# Editing a minibinder against a Pluralibacter antibiotic biosynthesis monooxygenase

Target, antibiotic biosynthesis monooxygenase from Pluralibacter: MRKNILAELTLSEETLSSITPLINELATQSRSDKGCIRYEVFKKMSSIVIIEVWVDDAALEEHKTKKHFTDLVKFIETNDVELTISELLPF

Starting binder: NNHGSYKFNLRYYIIRMIENGKLTDEFLESFDVEELLSIMAIVILYMEAKGLDASPYQEELRRFVDSGDESEESREEVAKVILAMYEDIMEAEQ

All structures and changes in binding here were computed, not measured.

1. The first candidate was Ser30→Gly, in the binder's second helix. Ser30 packed against the target's Thr70 and made a backbone hydrogen bond to its Lys74. With this edit, the binder likely ranked below the running best, the starting design. The backbone bond survived and the binder's Tyr13 gained a hydrogen bond to Thr70, but the packing from position 30 vanished. Glycine probably cost both contact and helix stability.

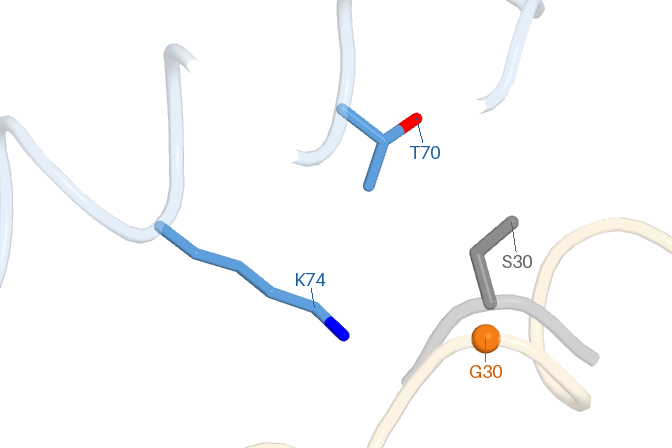
Ser30→Gly near the target's Thr70 and Lys74, with the old side chain gray, the new one orange and target residues blue. In every panel, a dashed line is a polar contact in that particular model; the discussion ignores those that don't recur across predictions.

2. Lys22→Ile changed a binder loop residue that formed a salt bridge with the target's Glu62 and packed on its Thr65. The edit was expected to lower affinity sharply, and no reliable bound structure emerged. Isoleucine is short, branched and uncharged, so losing the reach and charge needed for Glu62 was the likely cause.

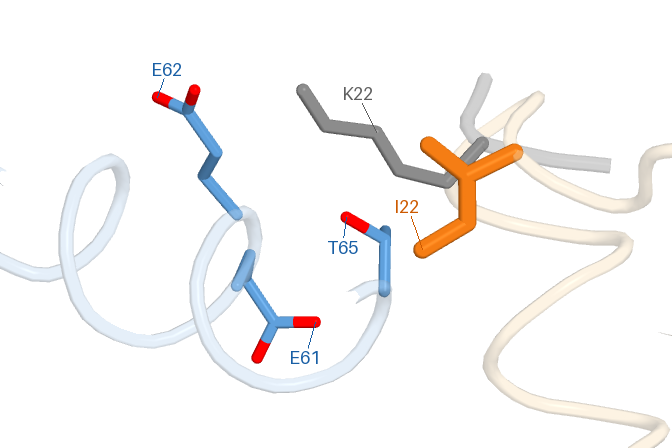
Lys22→Ile near the target's Glu61, Glu62 and Thr65.

3. Next came Lys7→Leu/Phe27→Leu/Phe31→Met. On the target, Lys7 packed and formed a salt bridge with Glu82, Phe27 rested on Thr65, and Phe31 covered Thr70 and Lys74. This variant was predicted to be a much worse binder than the running best, and its placement was uncertain. Losing a charge pair and shrinking two aromatic side chains could each have hurt, but the effects could not be separated.

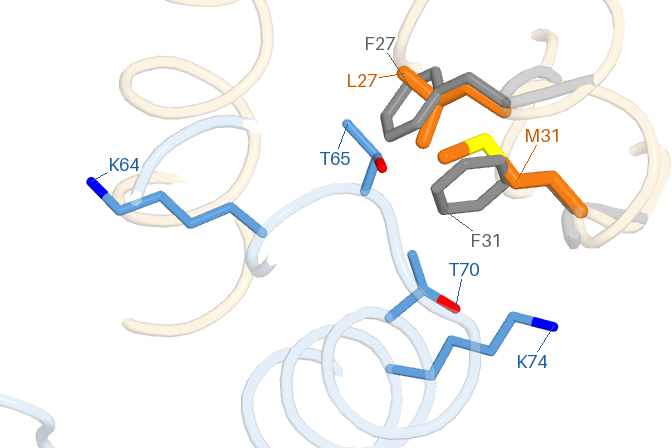
Phe27→Leu/Phe31→Met laid onto the earlier design's pose, near the target's Lys64, Thr65, Thr70 and Lys74.

4. Arg16→Asp reversed a charge in the binder's first helix, where arginine paired with the target's Glu61. The variant was predicted to bind better and became the running best. Asp16 formed a salt bridge with the target's Lys64, and the binder's Met17 packed on that lysine too. Tyr13 gained a hydrogen bond to the target's Thr70, while Lys7 lost its salt bridge and Ser5 some packing. Engaging Lys64 apparently outweighed placing a like charge near Glu61.

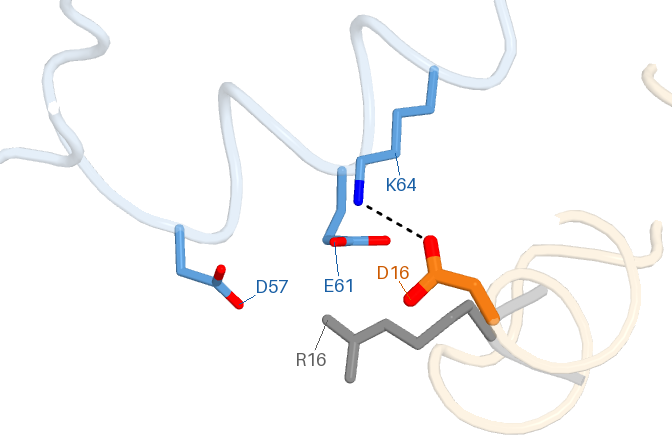
Arg16→Asp near the target's Asp57, Glu61 and Lys64.

5. Tyr13→Met replaced a well-connected residue in the same helix. The tyrosine packed on the target's Lys64, Phe69 and Val73, and hydrogen-bonded to Thr70 and the Lys64 backbone. Predicted binding fell steeply. Met13 kept only Val73, and despite some new packing nearby, the binder's Asp16 and Met17 lost Lys64 and its Asn20 lost a hydrogen bond to Glu61. The ring and hydroxyl probably anchored this whole stretch of helix.

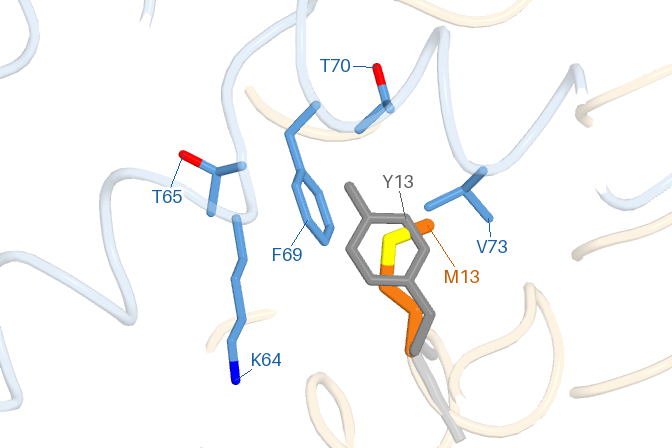
Tyr13→Met near the target's Lys64, Phe69, Thr70 and Val73.

6. In Lys7→Gln/Leu10→Asn, the old lysine lay against the target's Glu82, while the leucine packed on its Glu77 and made a backbone hydrogen bond to it. With these edits, the binder likely ranked far below the running best. The model could not place it with confidence. Removing a positive charge beside a glutamate and making a hydrophobic contact polar were both plausible causes.

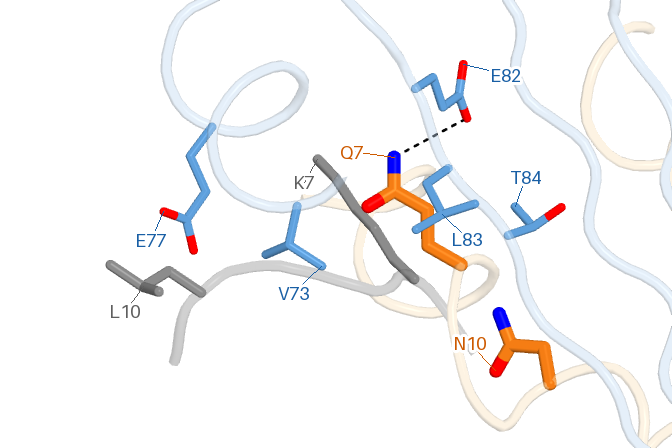
Lys7→Gln/Leu10→Asn near the target's Val73, Glu77 and Glu82.

7. Phe27→Leu/Ser30→Asn altered the binder's second helix. By now Phe27 only grazed the target's Thr65 and Thr70, and Ser30 offered just its backbone bond to Lys74. The pair was expected to raise affinity and was carried forward. Leu27 packed on Thr65, Asn30 reached the target's Lys67 while keeping the backbone bond, and the binder's Phe8 picked up the target's Ile76. Tyr13 lost its bond to Thr70. The helix may have seated better, though neither edit could be credited alone.

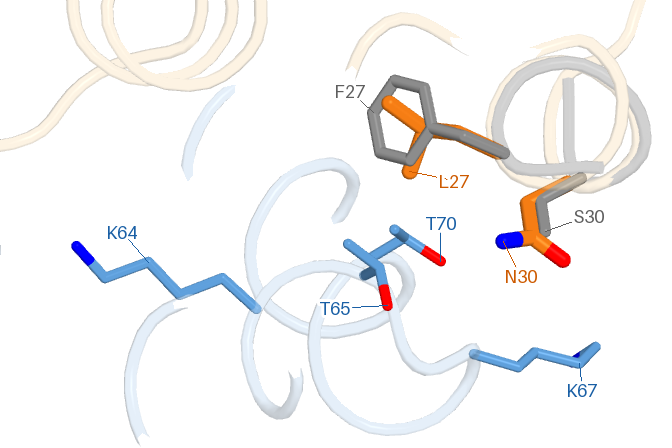
Phe27→Leu/Ser30→Asn near the target's Lys64, Thr65, Lys67 and Thr70.

8. Phe8→Ala/Asn30→Ser shortened two binder side chains. Phe8, in the N-terminal loop, sat among the target's Phe69, Val73, Ile76, Leu83 and Ile85, and Asn30 touched its Lys67. The variant was modelled as a far worse binder than the running best. Both backbone hydrogen bonds persisted, but Ala8 packed only on Leu83 and Ile85, and Ser30 no longer reached Lys67. Underfilling the hydrophobic pocket was probably the larger loss.

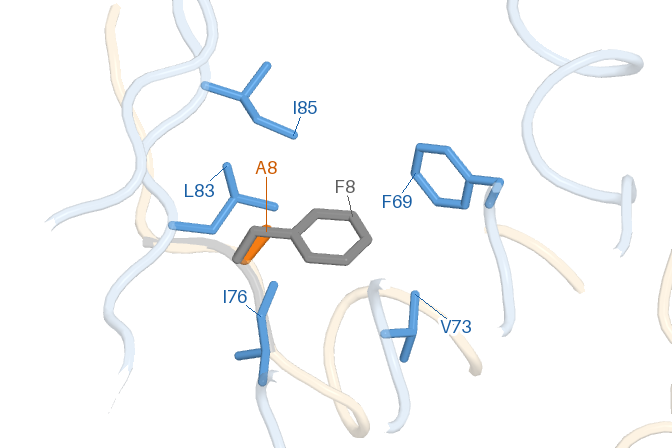
Phe8→Ala near the target's Phe69, Val73, Ile76, Leu83 and Ile85.

9. Asp16→Ser/Lys22→Glu/Glu35→Ser changed binder residues that formed salt bridges with the target's Lys64, Glu62 and Lys74, respectively. The variant was predicted to bind much worse. Ser16 made no lasting contact, Glu22 merely brushed Thr65, and Ser35 hardly reached Lys74. The binder's Asp32 took over the pairing with Lys74, but its Phe8, Leu10 and Met17 each lost a contact. The charges probably mattered collectively, and Glu22 may also have been repelled by Glu62.

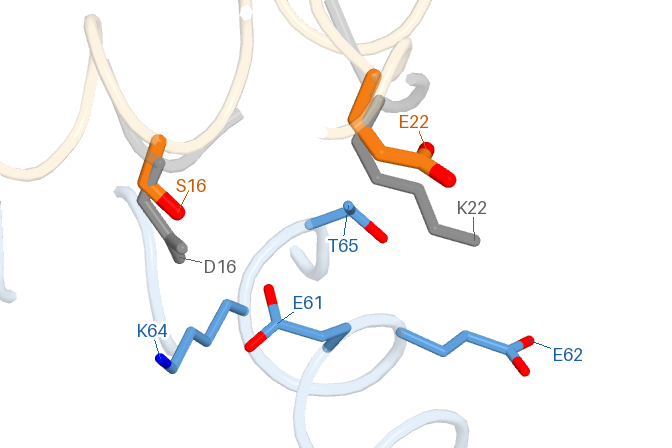
Asp16→Ser/Lys22→Glu near the target's Glu61, Glu62, Lys64 and Thr65.

10. Leu52→Ile/Ser55→Gly involved a binder loop and the fourth helix, where neither old residue had a stable contact with the target. Predicted binding was about unchanged, so the running best stayed. The new residues also remained off the interface, which probably explained the tolerance.

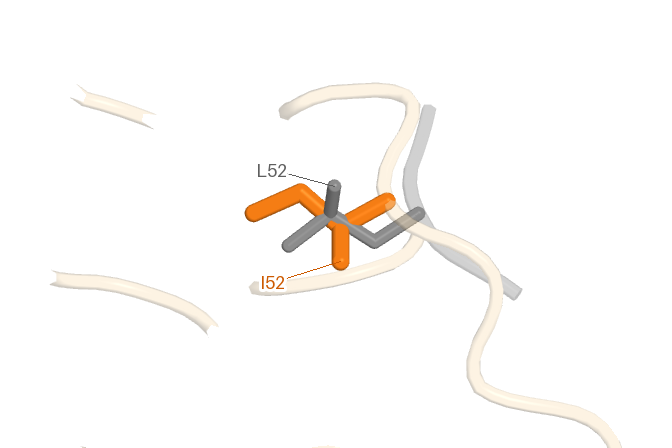
Leu52→Ile, with no target residue close enough to be drawn.

11. Phe8→Ala/Leu27→Ala trimmed the binder residues that filled the target's hydrophobic pocket and packed on its Thr65. With both edits, the binder likely ranked far below the running best, and no dependable pose was found. As in candidate 8, alanine seemed too small for the pocket, although both candidates carried a second edit that could have contributed.

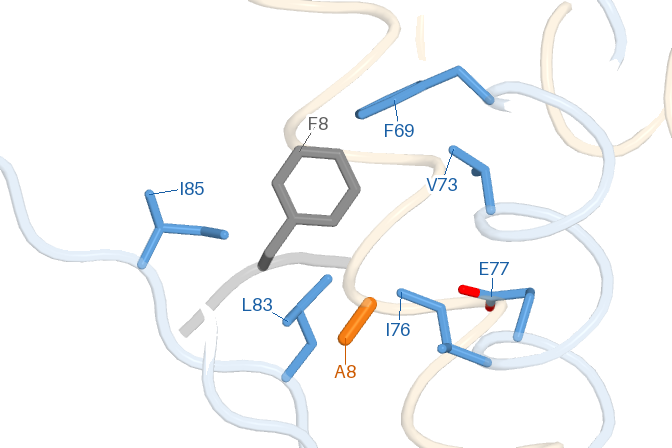
Phe8→Ala laid onto the earlier design's pose, near the target's Phe69, Val73, Ile76, Leu83 and Ile85.

12. Leu10→Ala/Phe31→Met replaced the leucine against the target's Glu77 and the loop phenylalanine over its Thr70 and Lys74. These edits were expected to lower affinity substantially. Ala10 kept both the packing and the backbone bond to Glu77, whereas Met31 lost Lys74 and scarcely met Thr70. That pointed to the missing ring, also absent from candidate 3, without clearing the smaller residue at position 10.

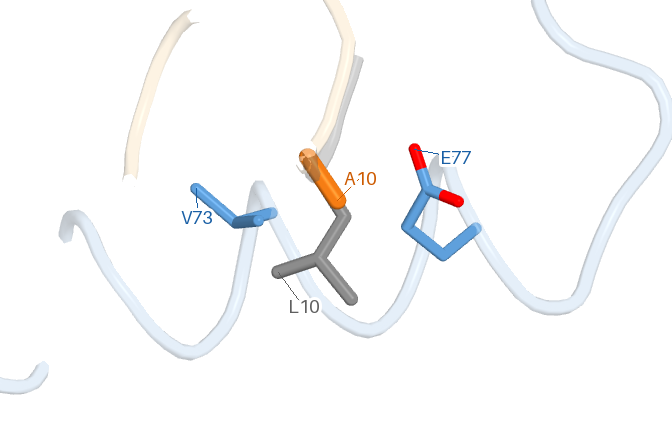
Leu10→Ala near the target's Val73 and Glu77.

13. Lys7→Tyr/Leu10→Tyr/Met17→Trp introduced aromatic side chains. Lys7 had regained its salt bridge with the target's Glu82, Leu10 lay on its Glu77, and Met17 on its Lys64. The variant was predicted to be a far weaker binder than the running best, with no trustworthy bound structure. Crowding or the lost charge might have been responsible, but there were no contacts to decide between them.

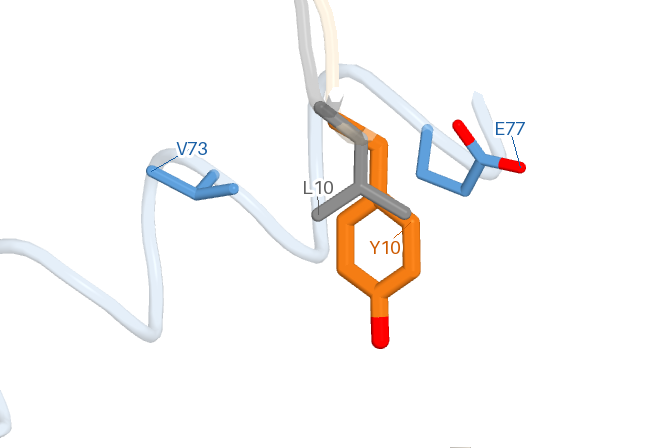
Leu10→Tyr near the target's Val73 and Glu77.

14. In Phe8→Met/Asn30→Leu/Ser38→Lys, Phe8 occupied the target's hydrophobic pocket, Asn30 packed on its Lys67, and Ser38, in the binder's third helix, had no lasting contact. The variant was predicted to bind better and became the running best. Met8 gave up Phe69 but kept the rest of the pocket, Leu30 added packing on Thr70, and Lys38 stayed off the interface. The binder's Leu10 and Tyr13 also gained packing on the target's Val73 and Thr70, respectively. A closer hydrophobic fit was the likely reason, though no edit was isolated.

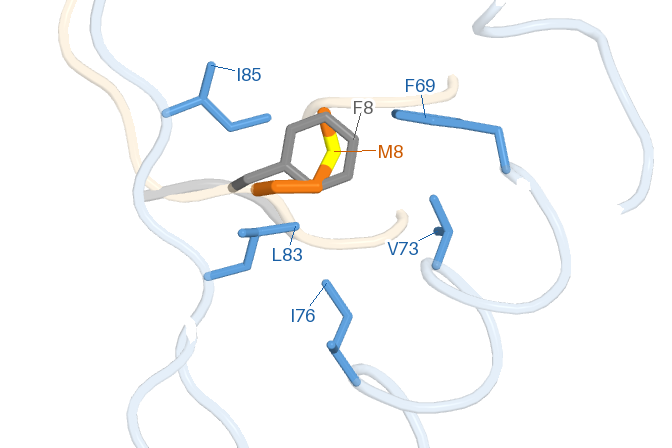
Phe8→Met near the target's Phe69, Val73, Ile76, Leu83 and Ile85.

15. Tyr6→Ile changed a binder loop residue that packed on Ile85 in a target strand and shared a backbone-to-backbone hydrogen bond with it. Binding after the edit was predicted to be about the same, and it was not kept. Ile6 preserved both interactions, although the binder's Met8 lost the target's Val73. Backbone pairing plus some hydrophobic bulk seemed sufficient here.

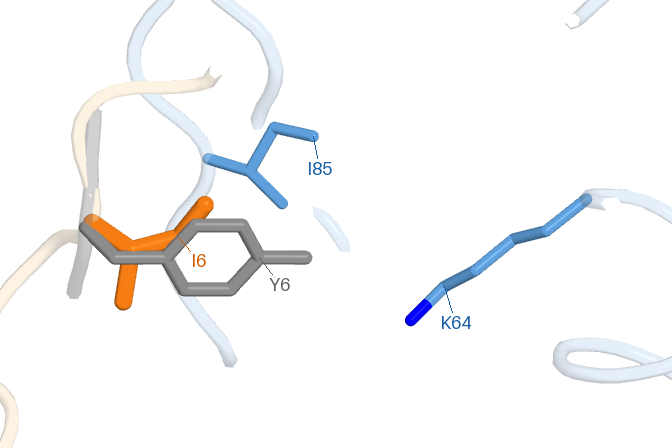
Tyr6→Ile near the target's Lys64 and Ile85.

16. Ser5→Leu/Met17→Phe replaced a serine hydrogen-bonded to the target's Ser86 and the methionine against its Lys64. With these edits, the binder likely ranked far below the running best, and its position on the target was unresolved. Leucine has no hydroxyl to offer, and a rigid ring may have fitted Lys64 less well than flexible methionine.

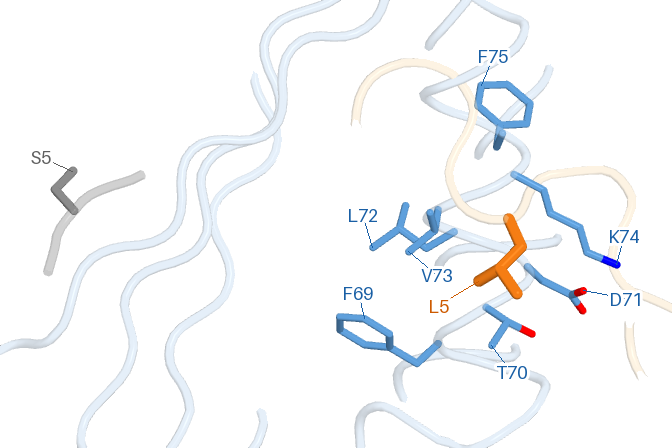
Ser5→Leu laid onto the earlier design's pose, with the target's Phe69 through Phe75 drawn.

17. In His3→Lys/Met8→Ile/Met17→Asp, His3 only skimmed the target's Glu87, Met8 filled its hydrophobic pocket, and Met17 packed on its Lys64. The combination was expected to lower affinity greatly and gave no convincing pose. Branched isoleucine may have fitted the pocket poorly, or aspartate may have lost the packing on Lys64 while placing another negative charge beside the binder's Asp16.

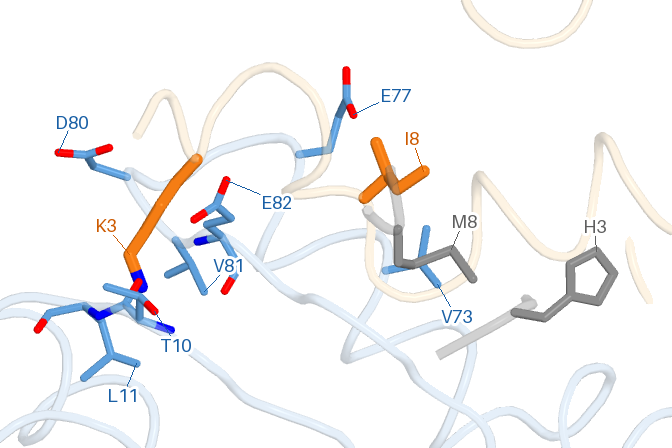
His3→Lys/Met8→Ile laid onto the earlier design's pose, with the target's Val73, Glu77, Asp80 and Glu82 among the residues drawn.

18. Asp66→Glu lengthened a side chain in the binder's fourth helix that had no regular contact with the target. The variant was predicted to be about as good a binder as the running best and was not kept. Glu66 also stayed clear of the target, though the binder's Met8 lost the target's Val73. Keeping the same charge away from the interface probably changed little.

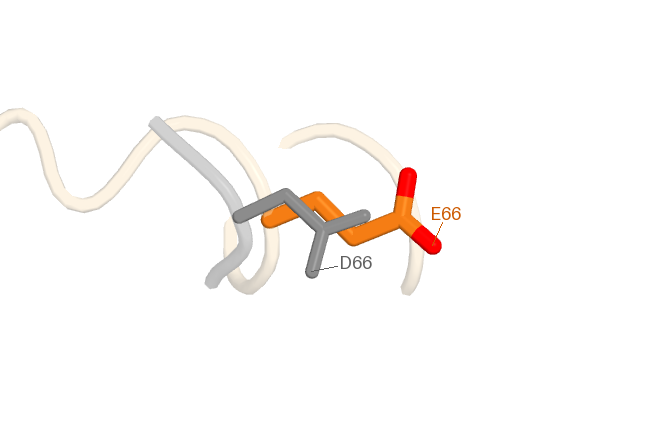
Asp66→Glu, with no target residue close enough to be drawn.

The overall best was candidate 14, which differed from the start by Phe8→Met/Arg16→Asp/Phe27→Leu/Ser30→Leu/Ser38→Lys. It was predicted to bind far better than the starting design, with a confidently modelled interface.

Final binder: NNHGSYKMNLRYYIIDMIENGKLTDELLELFDVEELLKIMAIVILYMEAKGLDASPYQEELRRFVDSGDESEESREEVAKVILAMYEDIMEAEQ

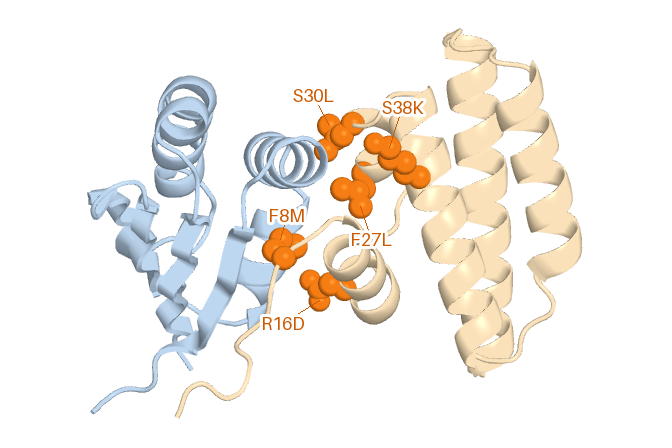
The final complex, with the target pale blue, the binder pale orange and the side chains that differ from the start as orange spheres.

For this target, the predictions favored a binder loop whose positions 6 and 8 paired through the backbone with the target's Ile85 and Leu83. Position 6 accepted tyrosine or isoleucine. Position 8 suited a long or bulky hydrophobic side chain, methionine or phenylalanine, reaching the target's Val73, Ile76, Leu83 and Ile85. Along the target's helices, the favored binder residues were Tyr13, with its ring on Phe69 and hydrogen bond to the Lys64 backbone, plus Leu10, Met17, Leu27, Leu30 and Phe31 for packing.

The predictions also favored matching charges, most clearly the binder's Asp16 with the target's Lys64 and its Lys22 with the target's Glu62. Binder Lys7 against target Glu82, binder Glu35 against target Lys74 and the hydrogen bond from Ser5 looked worth keeping, though these were only changed alongside other edits.

The clearest things to avoid in the binder were methionine at 13, isoleucine at 22 and glycine at 30. Alanine at 8, aromatics at 17 and methionine at 31 appeared only in combined edits, but each of those candidates was predicted to bind far worse.